# Tuning an antibody Fv against methylmalonyl-CoA epimerase

The target was methylmalonyl-CoA epimerase from Gemmatimonadota: MSERTLDHVGIAVPSLDEAIATWAALTEGPAAGRETVLDQGVEVVFVGSGHGRVELLAPTRADSPIARFLDRRGPGLHHLCYRVPDLRSALAAHASAGFELIDLEPRRGTHDHLVAFLHPRTSGGVLVELLEKRDRTVSAI

The starting binder was an antibody Fv: VH: QVQLVQSGAEVKKPGASVKVSCKAFGYDFDDYDMHWVRQAPGQGLEWVGWIDLEYDFTRYAQKFQGRVTMTRDTSISTAYMELSRLRSDDTAVYYCARALSKTDPYTIGYWGQGTMVTVSS VL: DIQMTQSPSSVSASVGDRVTIACQASQSSRKELNWYQQRPGKAPQLLIYKASTLQSGVPSRFSGSGSGTDFTLTINSLQPEDFATYYCQQGDNIPWTFGGGTKLEIK

The predicted pose of the binder on its target:
């Protein structure tokens, strides 16, 4: 049994451009991996690398979940993301242990990884994302 | 001070759909789960499902899966339940009901007045 | 699904009596056992949650007890306004389920 790796900390911001400068200074790391997620109405970018990196999330339209978060709570910490080797197994184990699932099944997240969220009310008010990396996609494709 | 006001009674034919609305007053609409519970005439209570208004996900009782859709419009503090492919045994009073607290979605604290839906040929 | 069995299905009692209603769950509950009162023609109202905690505004003549699979609602010194149907409900596992109800009639 090994400890889970923190993949990133998600931070909701009104605009990526303004936030990149701040977080590049705080992490002393570069911005990379800017991506628009059209079906979620968000754009994202990572700042920093390794376990100290942040994922900045900004809305691209008014009906985005991130726009709703900003309207209700203001800019700030949105979620923590942990890597798991087998997301379906992790969800089953957490449900059995009394954690409330937002996503009952893995779904596609940014960069085509599998993700699922746990409800913050069973984790002390913190929105937790679990992520299974898909970078083991075989070269045969 | 918490108040849930539901839309009026509906009469439908088998095979039709019905959409019941539930307008909330007196609290921050997005902060609490909304349940839907029905009661056939002379019968007990049956949970239909819930919607988490903050994170916009739903859970339905298996017998309604594929026929029920729960939605909301946060701009007017209103929740909706739509039930399709109606049959005579869907005749019931349908209640919306708010969770007791932000941290206790497992207890129903406040109920709407109910909406009678009658399905008859 | 967790099945909830209430007994009795109905009871007649006099004002001032002590009435006890039983609720049995088909699986052990982690105390997400709730009780509701429904007066004729009205929506249900929460009486007791987490097996034994009274909702605000509920008279102290109502009490709840039990754990595991066996729970009871007790009404001490029955009043005329207590004429109603009472339901237990489990909130441990989806789908949430209710007991069949106990109709309390005043003699």
């Amino acid at each position: 049994m090994s400890e889970r790796t923190l993949d990133h900390v998600g931070i909701a911001v009104p605009s990526l451009d303004e936030a990149i400068a701040t977080w590049a200074a705080l992490t002393e790391g570069p911005a990379a991996g800017r991506e628009t997620v059209l079906d979620q109405g968000v754009e994202v970018v990572f700042v920093g690398s390794g376990h100290g990196r942040v994922e900045l999330l900004a809305p691209t339209r008014a009906d985005s979940p991130i726009a709703r978060f900003l309207d209700r709570r203001g800019p700030g910490l949105h979620h923590l993301c942990y890597r798991v080797p087998d997301l379906r197994s992790a969800l089953a184990a957490h449900a059995s242990a009394g954690f409330e699932l937002i996503d009952l099944e893995p779904r596609r997240g940014t960069h085509d990884h599998l993700v699922a969220f746990l409800h913050p009310r069973t984790s002390g008010g913190v929105l937790v994302e679990l992520l299974e990396k898909r970078d083991r996609t075989v070269s045969a494709i | 001070q918490v108040q849930l006001v539901q839309s009026g009674a509906e009469v439908k034919k088998p095979g039709a759909s019905v959409k019941v609305s539930c307008k909330a007053f007196g609290y921050d609409f997005d902060d609490y789960d909304m349940h839907w519970v029905r009661q056939a005439p002379g019968q007990g209570l049956e949970w239909v499902g819930w919607i988490d208004l903050e994170y916009d996900f739903t859970r339905y009782a298996q017998k309604f899966q594929g026929r029920v859709t729960m939605t909301r419009d946060t701009s007017i503090s209103t929740a909706y339940m739509e039930l399709s492919r109606l049959r005579s045994d869907d005749t019931a009073v349908y209640y919306c009901a708010r969770a007791l607290s932000k941290t206790d979605p497992y207890t129903i604290g406040y109920w709407g007045q109910g909406t009678m839906v009658t399905v008859s040929s | 699904d967790i099945q909830m069995t209430q007994s009795p299905s109905s009871v007649s009692a006099s004002v001032g009596d002590r009435v006890t209603i039983a609720c049995q769950a088909s699986q052990s509950s982690r105390k997400e056992l709730n009780w509701y009162q429904q007066r004729p023609g009205k929506a249900p109202q929460l009486l007791i949650y987490k097996a034994s905690t009274l909702q605000s505004g509920v008279p102290s003549r109502f009490s709840g007890s039990g754990s595991g699979t066996d729970f009871t609602l007790t009404i001490n010194s029955l009043q005329p306004e207590d004429f109603a149907t009472y339901y237990c409900q489990q909130g441990d596992n989806i789908p949430w389920t209710f007991g069949g109800g106990t109709k309390l009639e005043i003699k």

The site had two parts. A helical stretch of the target presented R68, F69, R72 and R73, a strongly positive patch. Target loops supplied hydrophobic L101, I102, L104, P120 and L127, alongside polar or charged E100, H119, R121 and T122.

Binder residues are labelled heavy or light and numbered sequentially along each chain. All structures and binding outcomes here were predicted by computer rather than measured. Each round mutated the current lead, initially the starting Fv.

## Round 1: heavy S101->D

Heavy S101, in CDR-H3, had no consistent contact with the target. The mutation was predicted to be affinity-reducing. The variant could not be placed reliably on the target, and the contacts did not explain why.

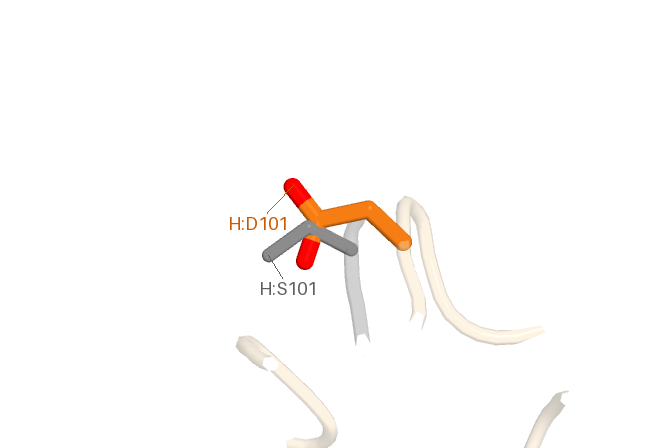
Heavy S101->D, old side chain gray and new orange, with no target residue (blue in other close-ups) near enough to draw. These views use one predicted model apiece and draw its polar contacts as dashes; the text goes by what most predictions agree on, which may be fewer bonds.

## Round 2: heavy D33->Y

Heavy D33, in CDR-H1, formed a salt bridge with target R121 while lying near the like-charged target E100. Introducing tyrosine decreased the predicted affinity. No dependable binding geometry emerged. Losing the salt bridge, or adding a bulky ring, probably outweighed any relief from repulsion.

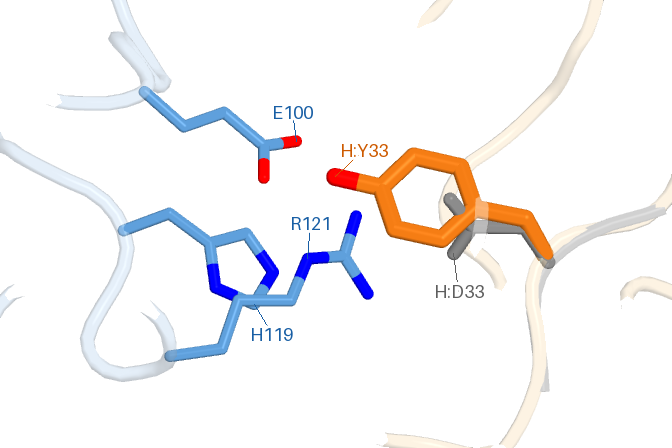
Heavy D33->Y overlaid on the lead's pose, with target E100, H119 and R121.

## Round 3: heavy K102->D

Heavy K102, in CDR-H3, only grazed target R121. The aspartate form was predicted to bind worse than the current lead. Its placement was uncertain, and so faint an original contact offered little explanation for the cost of reversing the charge.

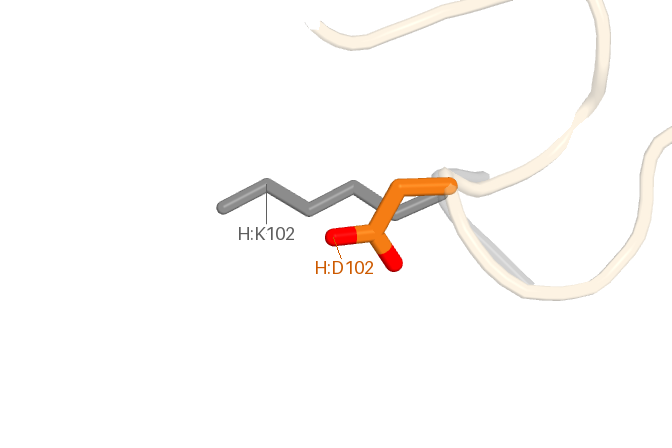
Heavy K102->D, with no target residue close enough to show.

## Round 4: heavy F57->Y

Heavy F57, in CDR-H2, rested against target I102 and H119. The bottom line on tyrosine was poorer predicted binding. The new contacts could not be established. Tyrosine adds only a hydroxyl, so this partly hydrophobic spot may have lacked room or a hydrogen-bond partner for it.

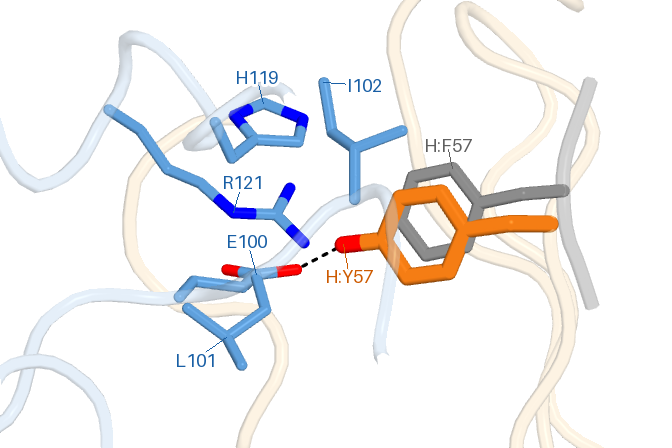
Heavy F57->Y beside target E100, L101, I102, H119 and R121.

## Round 5: heavy Y106->H

Heavy Y106, in CDR-H3, made a hydrogen bond to target E100. The mutation was computed to be roughly affinity-neutral and was not kept. Histidine made no lasting target contact, suggesting that the hydrogen bond had contributed little.

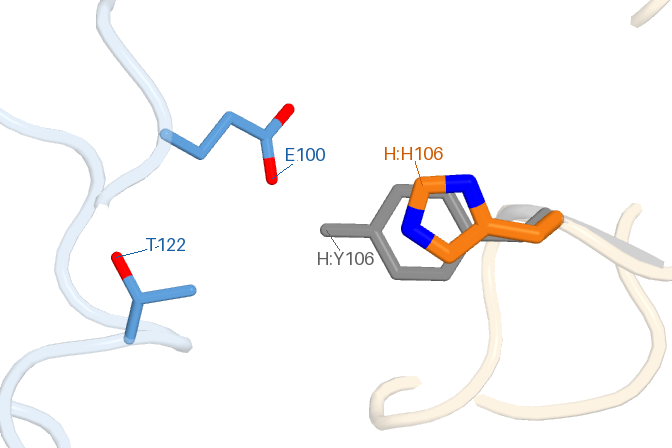
Heavy Y106->H with target E100 and T122.

## Round 6: heavy Y55->H + heavy Y106->I

Heavy Y55, in CDR-H2, nestled against target I102, H119, P120 and L127, while heavy Y106 bonded to target E100. Introducing both mutations lowered the predicted affinity. The complex was too uncertain to read. Since the bond from heavy Y106 had seemed dispensable, the smaller, more polar ring at heavy 55 was a plausible cause, but this pair did not isolate it.

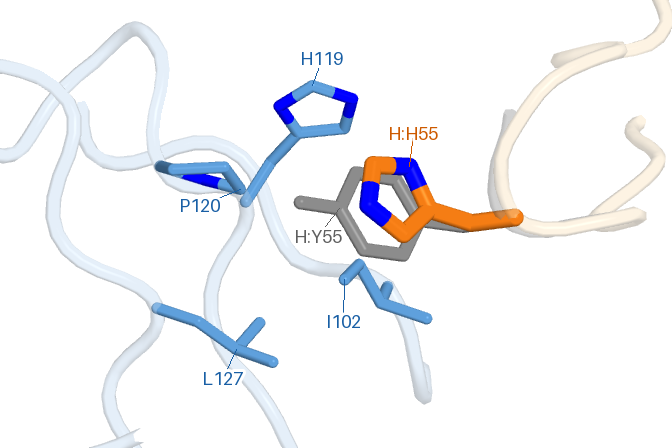
Heavy Y55->H superimposed on the lead's pose, with target I102, H119, P120 and L127.

## Round 7: light K31->N

Light K31, in CDR-L1, had no stable contact with the target. The asparagine form was modelled as binding worse than the current lead, which remained the starting Fv. It had no reliable placement, and no direct contact accounted for the loss.

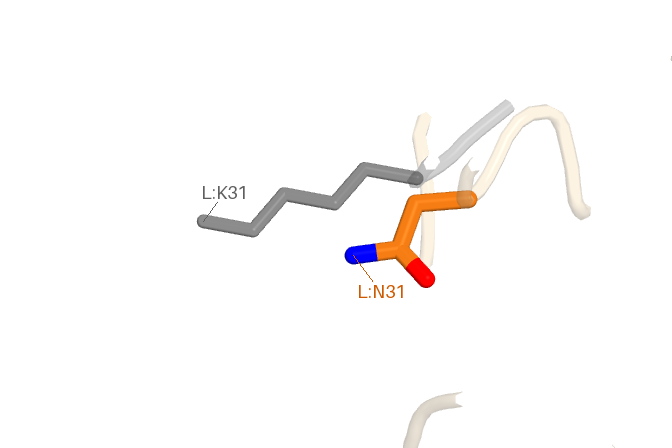
Light K31->N, with no target residue within drawing range.

## Round 8: heavy P105->W + light R30->K

Heavy P105, in CDR-H3, lay against target R121, and light R30, in CDR-L1, just brushed target G98. The pair improved predicted binding, and both mutations entered the current lead.

Heavy W105 spread across target E100, R121 and T122, whereas light K30 made no persistent contact. Heavy Y106 lost its hydrogen bond to target E100, again suggesting that bond was expendable. The broad indole ring may have helped by covering more surface than proline could, although neither mutation was tested alone.

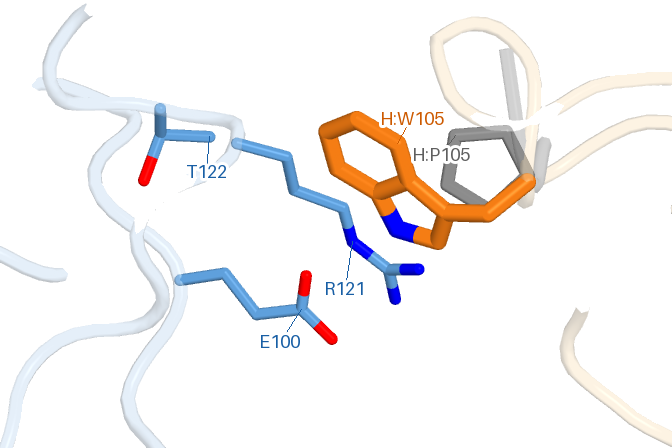
Heavy P105->W with target E100, R121 and T122.

## Round 9: heavy E54->W

Heavy E54, in CDR-H2, formed a salt bridge with target R73. The mutation was predicted to be affinity-enhancing and was carried forward.

Heavy W54 lay against target R68, F69, R72 and R73 and made a backbone hydrogen bond to target R68. The like-charge approach between heavy D33 and target E100 also disappeared. Arginine offers an aromatic ring both a hydrocarbon stem and a flat, positive head, so this broad packing probably outweighed one salt bridge.

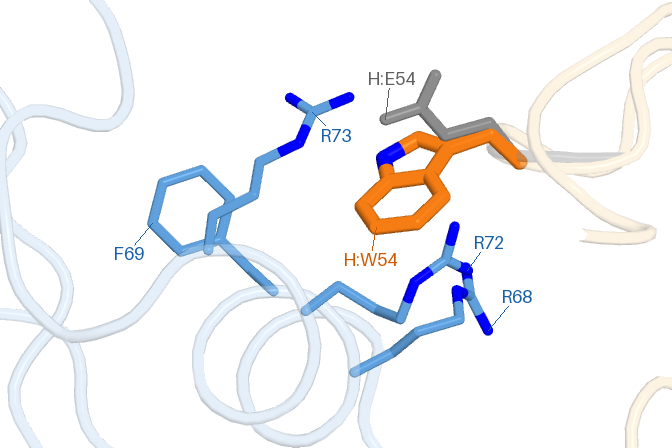
Heavy E54->W with target R68, F69, R72 and R73.

## Round 10: heavy R59->F

Heavy R59, in CDR-H2, hydrogen-bonded to the backbone of target L101 and leaned on target L104. Introducing phenylalanine sharply decreased the predicted affinity. No trustworthy arrangement was found. Phenylalanine can pack against leucine but its side chain cannot donate a hydrogen bond, which suggested that the backbone bond was an important anchor.

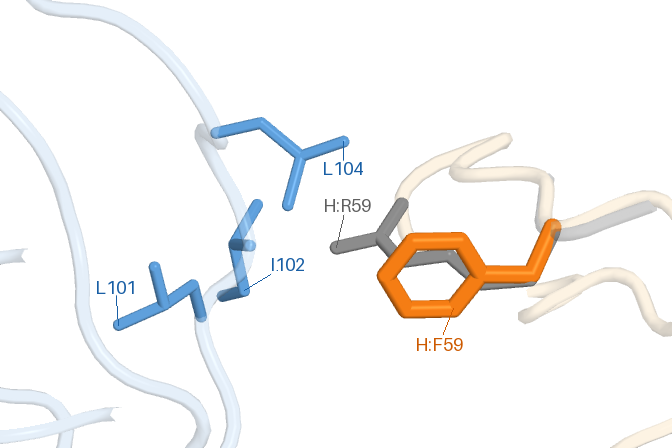
Heavy R59->F overlaid on the lead's pose, with target L101, I102 and L104.

## Round 11: heavy D52->N

Heavy D52, in CDR-H2, made a hydrogen bond to target H119. The asparagine form was predicted to perform far worse than the current lead. Its contacts remained unresolved. Asparagine keeps the size of aspartate but removes the charge, so the carboxylate itself probably mattered beside target H119 and the nearby target R121.

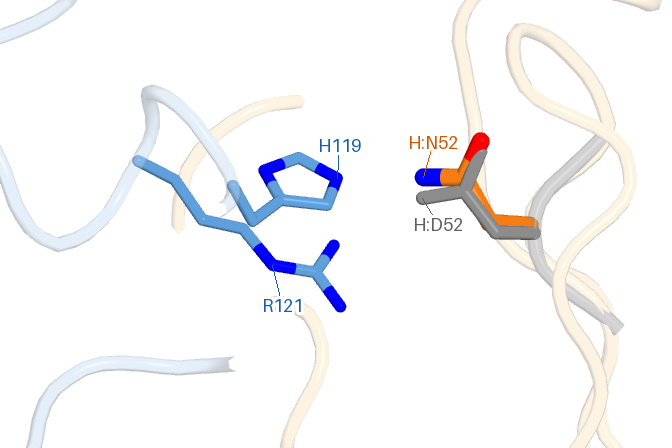
Heavy D52->N placed on the lead's pose, with target H119 and R121.

## Round 12: heavy D31->E

Heavy D31, in CDR-H1, formed a salt bridge with target R72. The bottom line on glutamate was improved predicted binding, and this variant became the current lead.

Heavy E31 bridged to both target R72 and R73, presumably because its extra methylene extended its reach. The gain came even though heavy D28 lost a salt bridge to target R72 and heavy K102 now sat near the like-charged target R73.

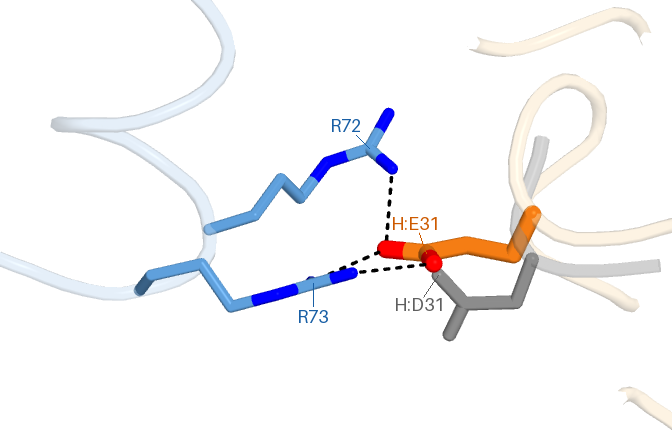
Heavy D31->E with target R72 and R73.

## Round 13: heavy F57->T + heavy R59->V

Heavy F57 covered target I102 and H119, while heavy R59 held the target L101 backbone and touched target L104. The pair was predicted to be strongly affinity-reducing. No clear binding mode emerged. The two short side chains probably gave up both aromatic packing and the backbone bond, though their separate costs were unknown.

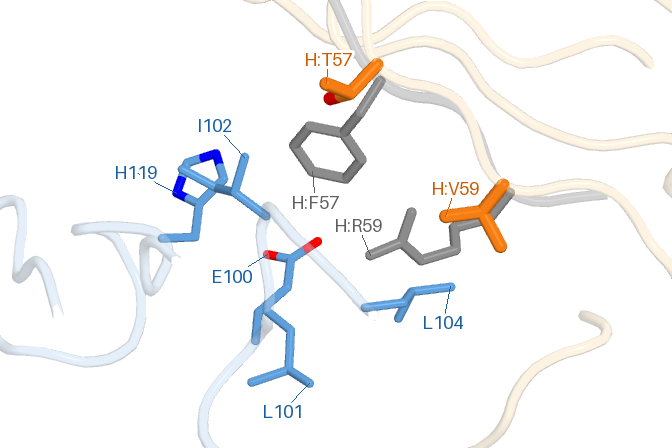
Heavy F57->T + heavy R59->V overlaid on the lead's pose, with target E100, L101, I102, L104 and H119.

## Round 14: heavy D52->Q

Heavy D52 still hydrogen-bonded to target H119. Introducing glutamine greatly decreased the computed affinity. The variant could not be positioned with confidence. Neutral amides of two lengths had now fared badly, supporting the inference that this position needed its negative charge.

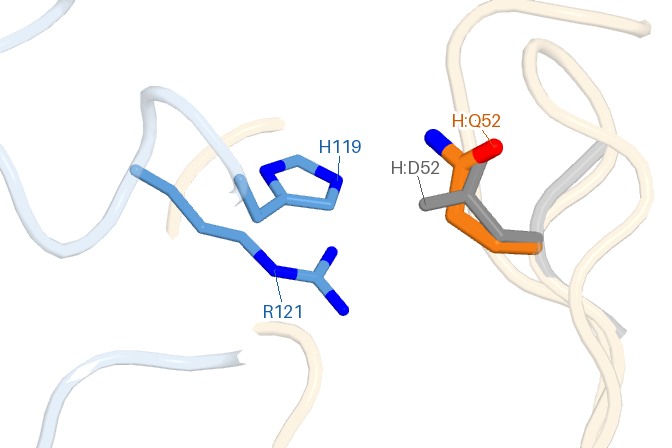
Heavy D52->Q superimposed on the lead's pose, with target H119 and R121.

## Round 15: heavy Y55->V

Heavy Y55 remained seated against target I102, H119, P120 and L127. The valine form was predicted to bind far worse than the current lead. Its interface could not be modelled reliably. Valine is hydrophobic but was probably too small to span these residues, a reading also compatible with the histidine variant in round 6.

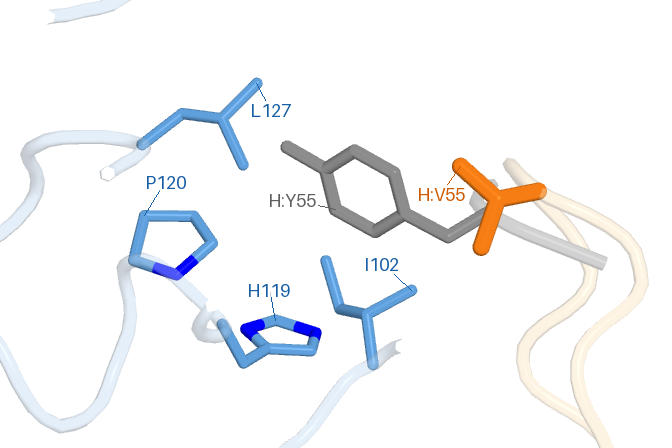
Heavy Y55->V placed on the lead's pose, with target I102, H119, P120 and L127.

## The final design

The best design came from round 12 and carried heavy D31->E + heavy E54->W + heavy P105->W + light R30->K. It was predicted to bind far better than the starting Fv, with moderate confidence in the modelled interface.

Final sequence: VH: QVQLVQSGAEVKKPGASVKVSCKAFGYDFDEYDMHWVRQAPGQGLEWVGWIDLWYDFTRYAQKFQGRVTMTRDTSISTAYMELSRLRSDDTAVYYCARALSKTDWYTIGYWGQGTMVTVSS VL: DIQMTQSPSSVSASVGDRVTIACQASQSSKKELNWYQQRPGKAPQLLIYKASTLQSGVPSRFSGSGSGTDFTLTINSLQPEDFATYYCQQGDNIPWTFGGGTKLEIK

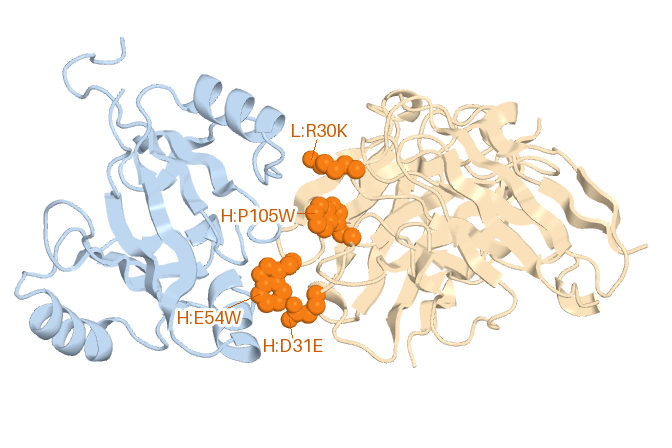
The final complex, with the target pale blue, the binder pale orange and the mutated side chains as orange spheres.

## What this target wants from a binder

The heavy chain carried the modelled interface. At the target's arginine-rich helix, the predictions favored acids combined with aromatic packing: heavy D30 and the longer E31 supplied salt bridges, while heavy W54 supplied a broad ring.

At the target loops, they favored a carboxylate at heavy 52, a large aromatic at heavy 55, phenylalanine at heavy 57 and a backbone-bonding arginine at heavy 59. Target R121 was met by acidic heavy D33 and by heavy W105, although the evidence for that tryptophan came from a paired mutation.

The predictions argued against neutralizing heavy D33 or D52, shrinking heavy Y55, adding a hydroxyl to heavy F57 or making heavy R59 hydrophobic. They also disfavored aspartate at heavy 101 or 102 and asparagine at light 31, for reasons the contacts left open.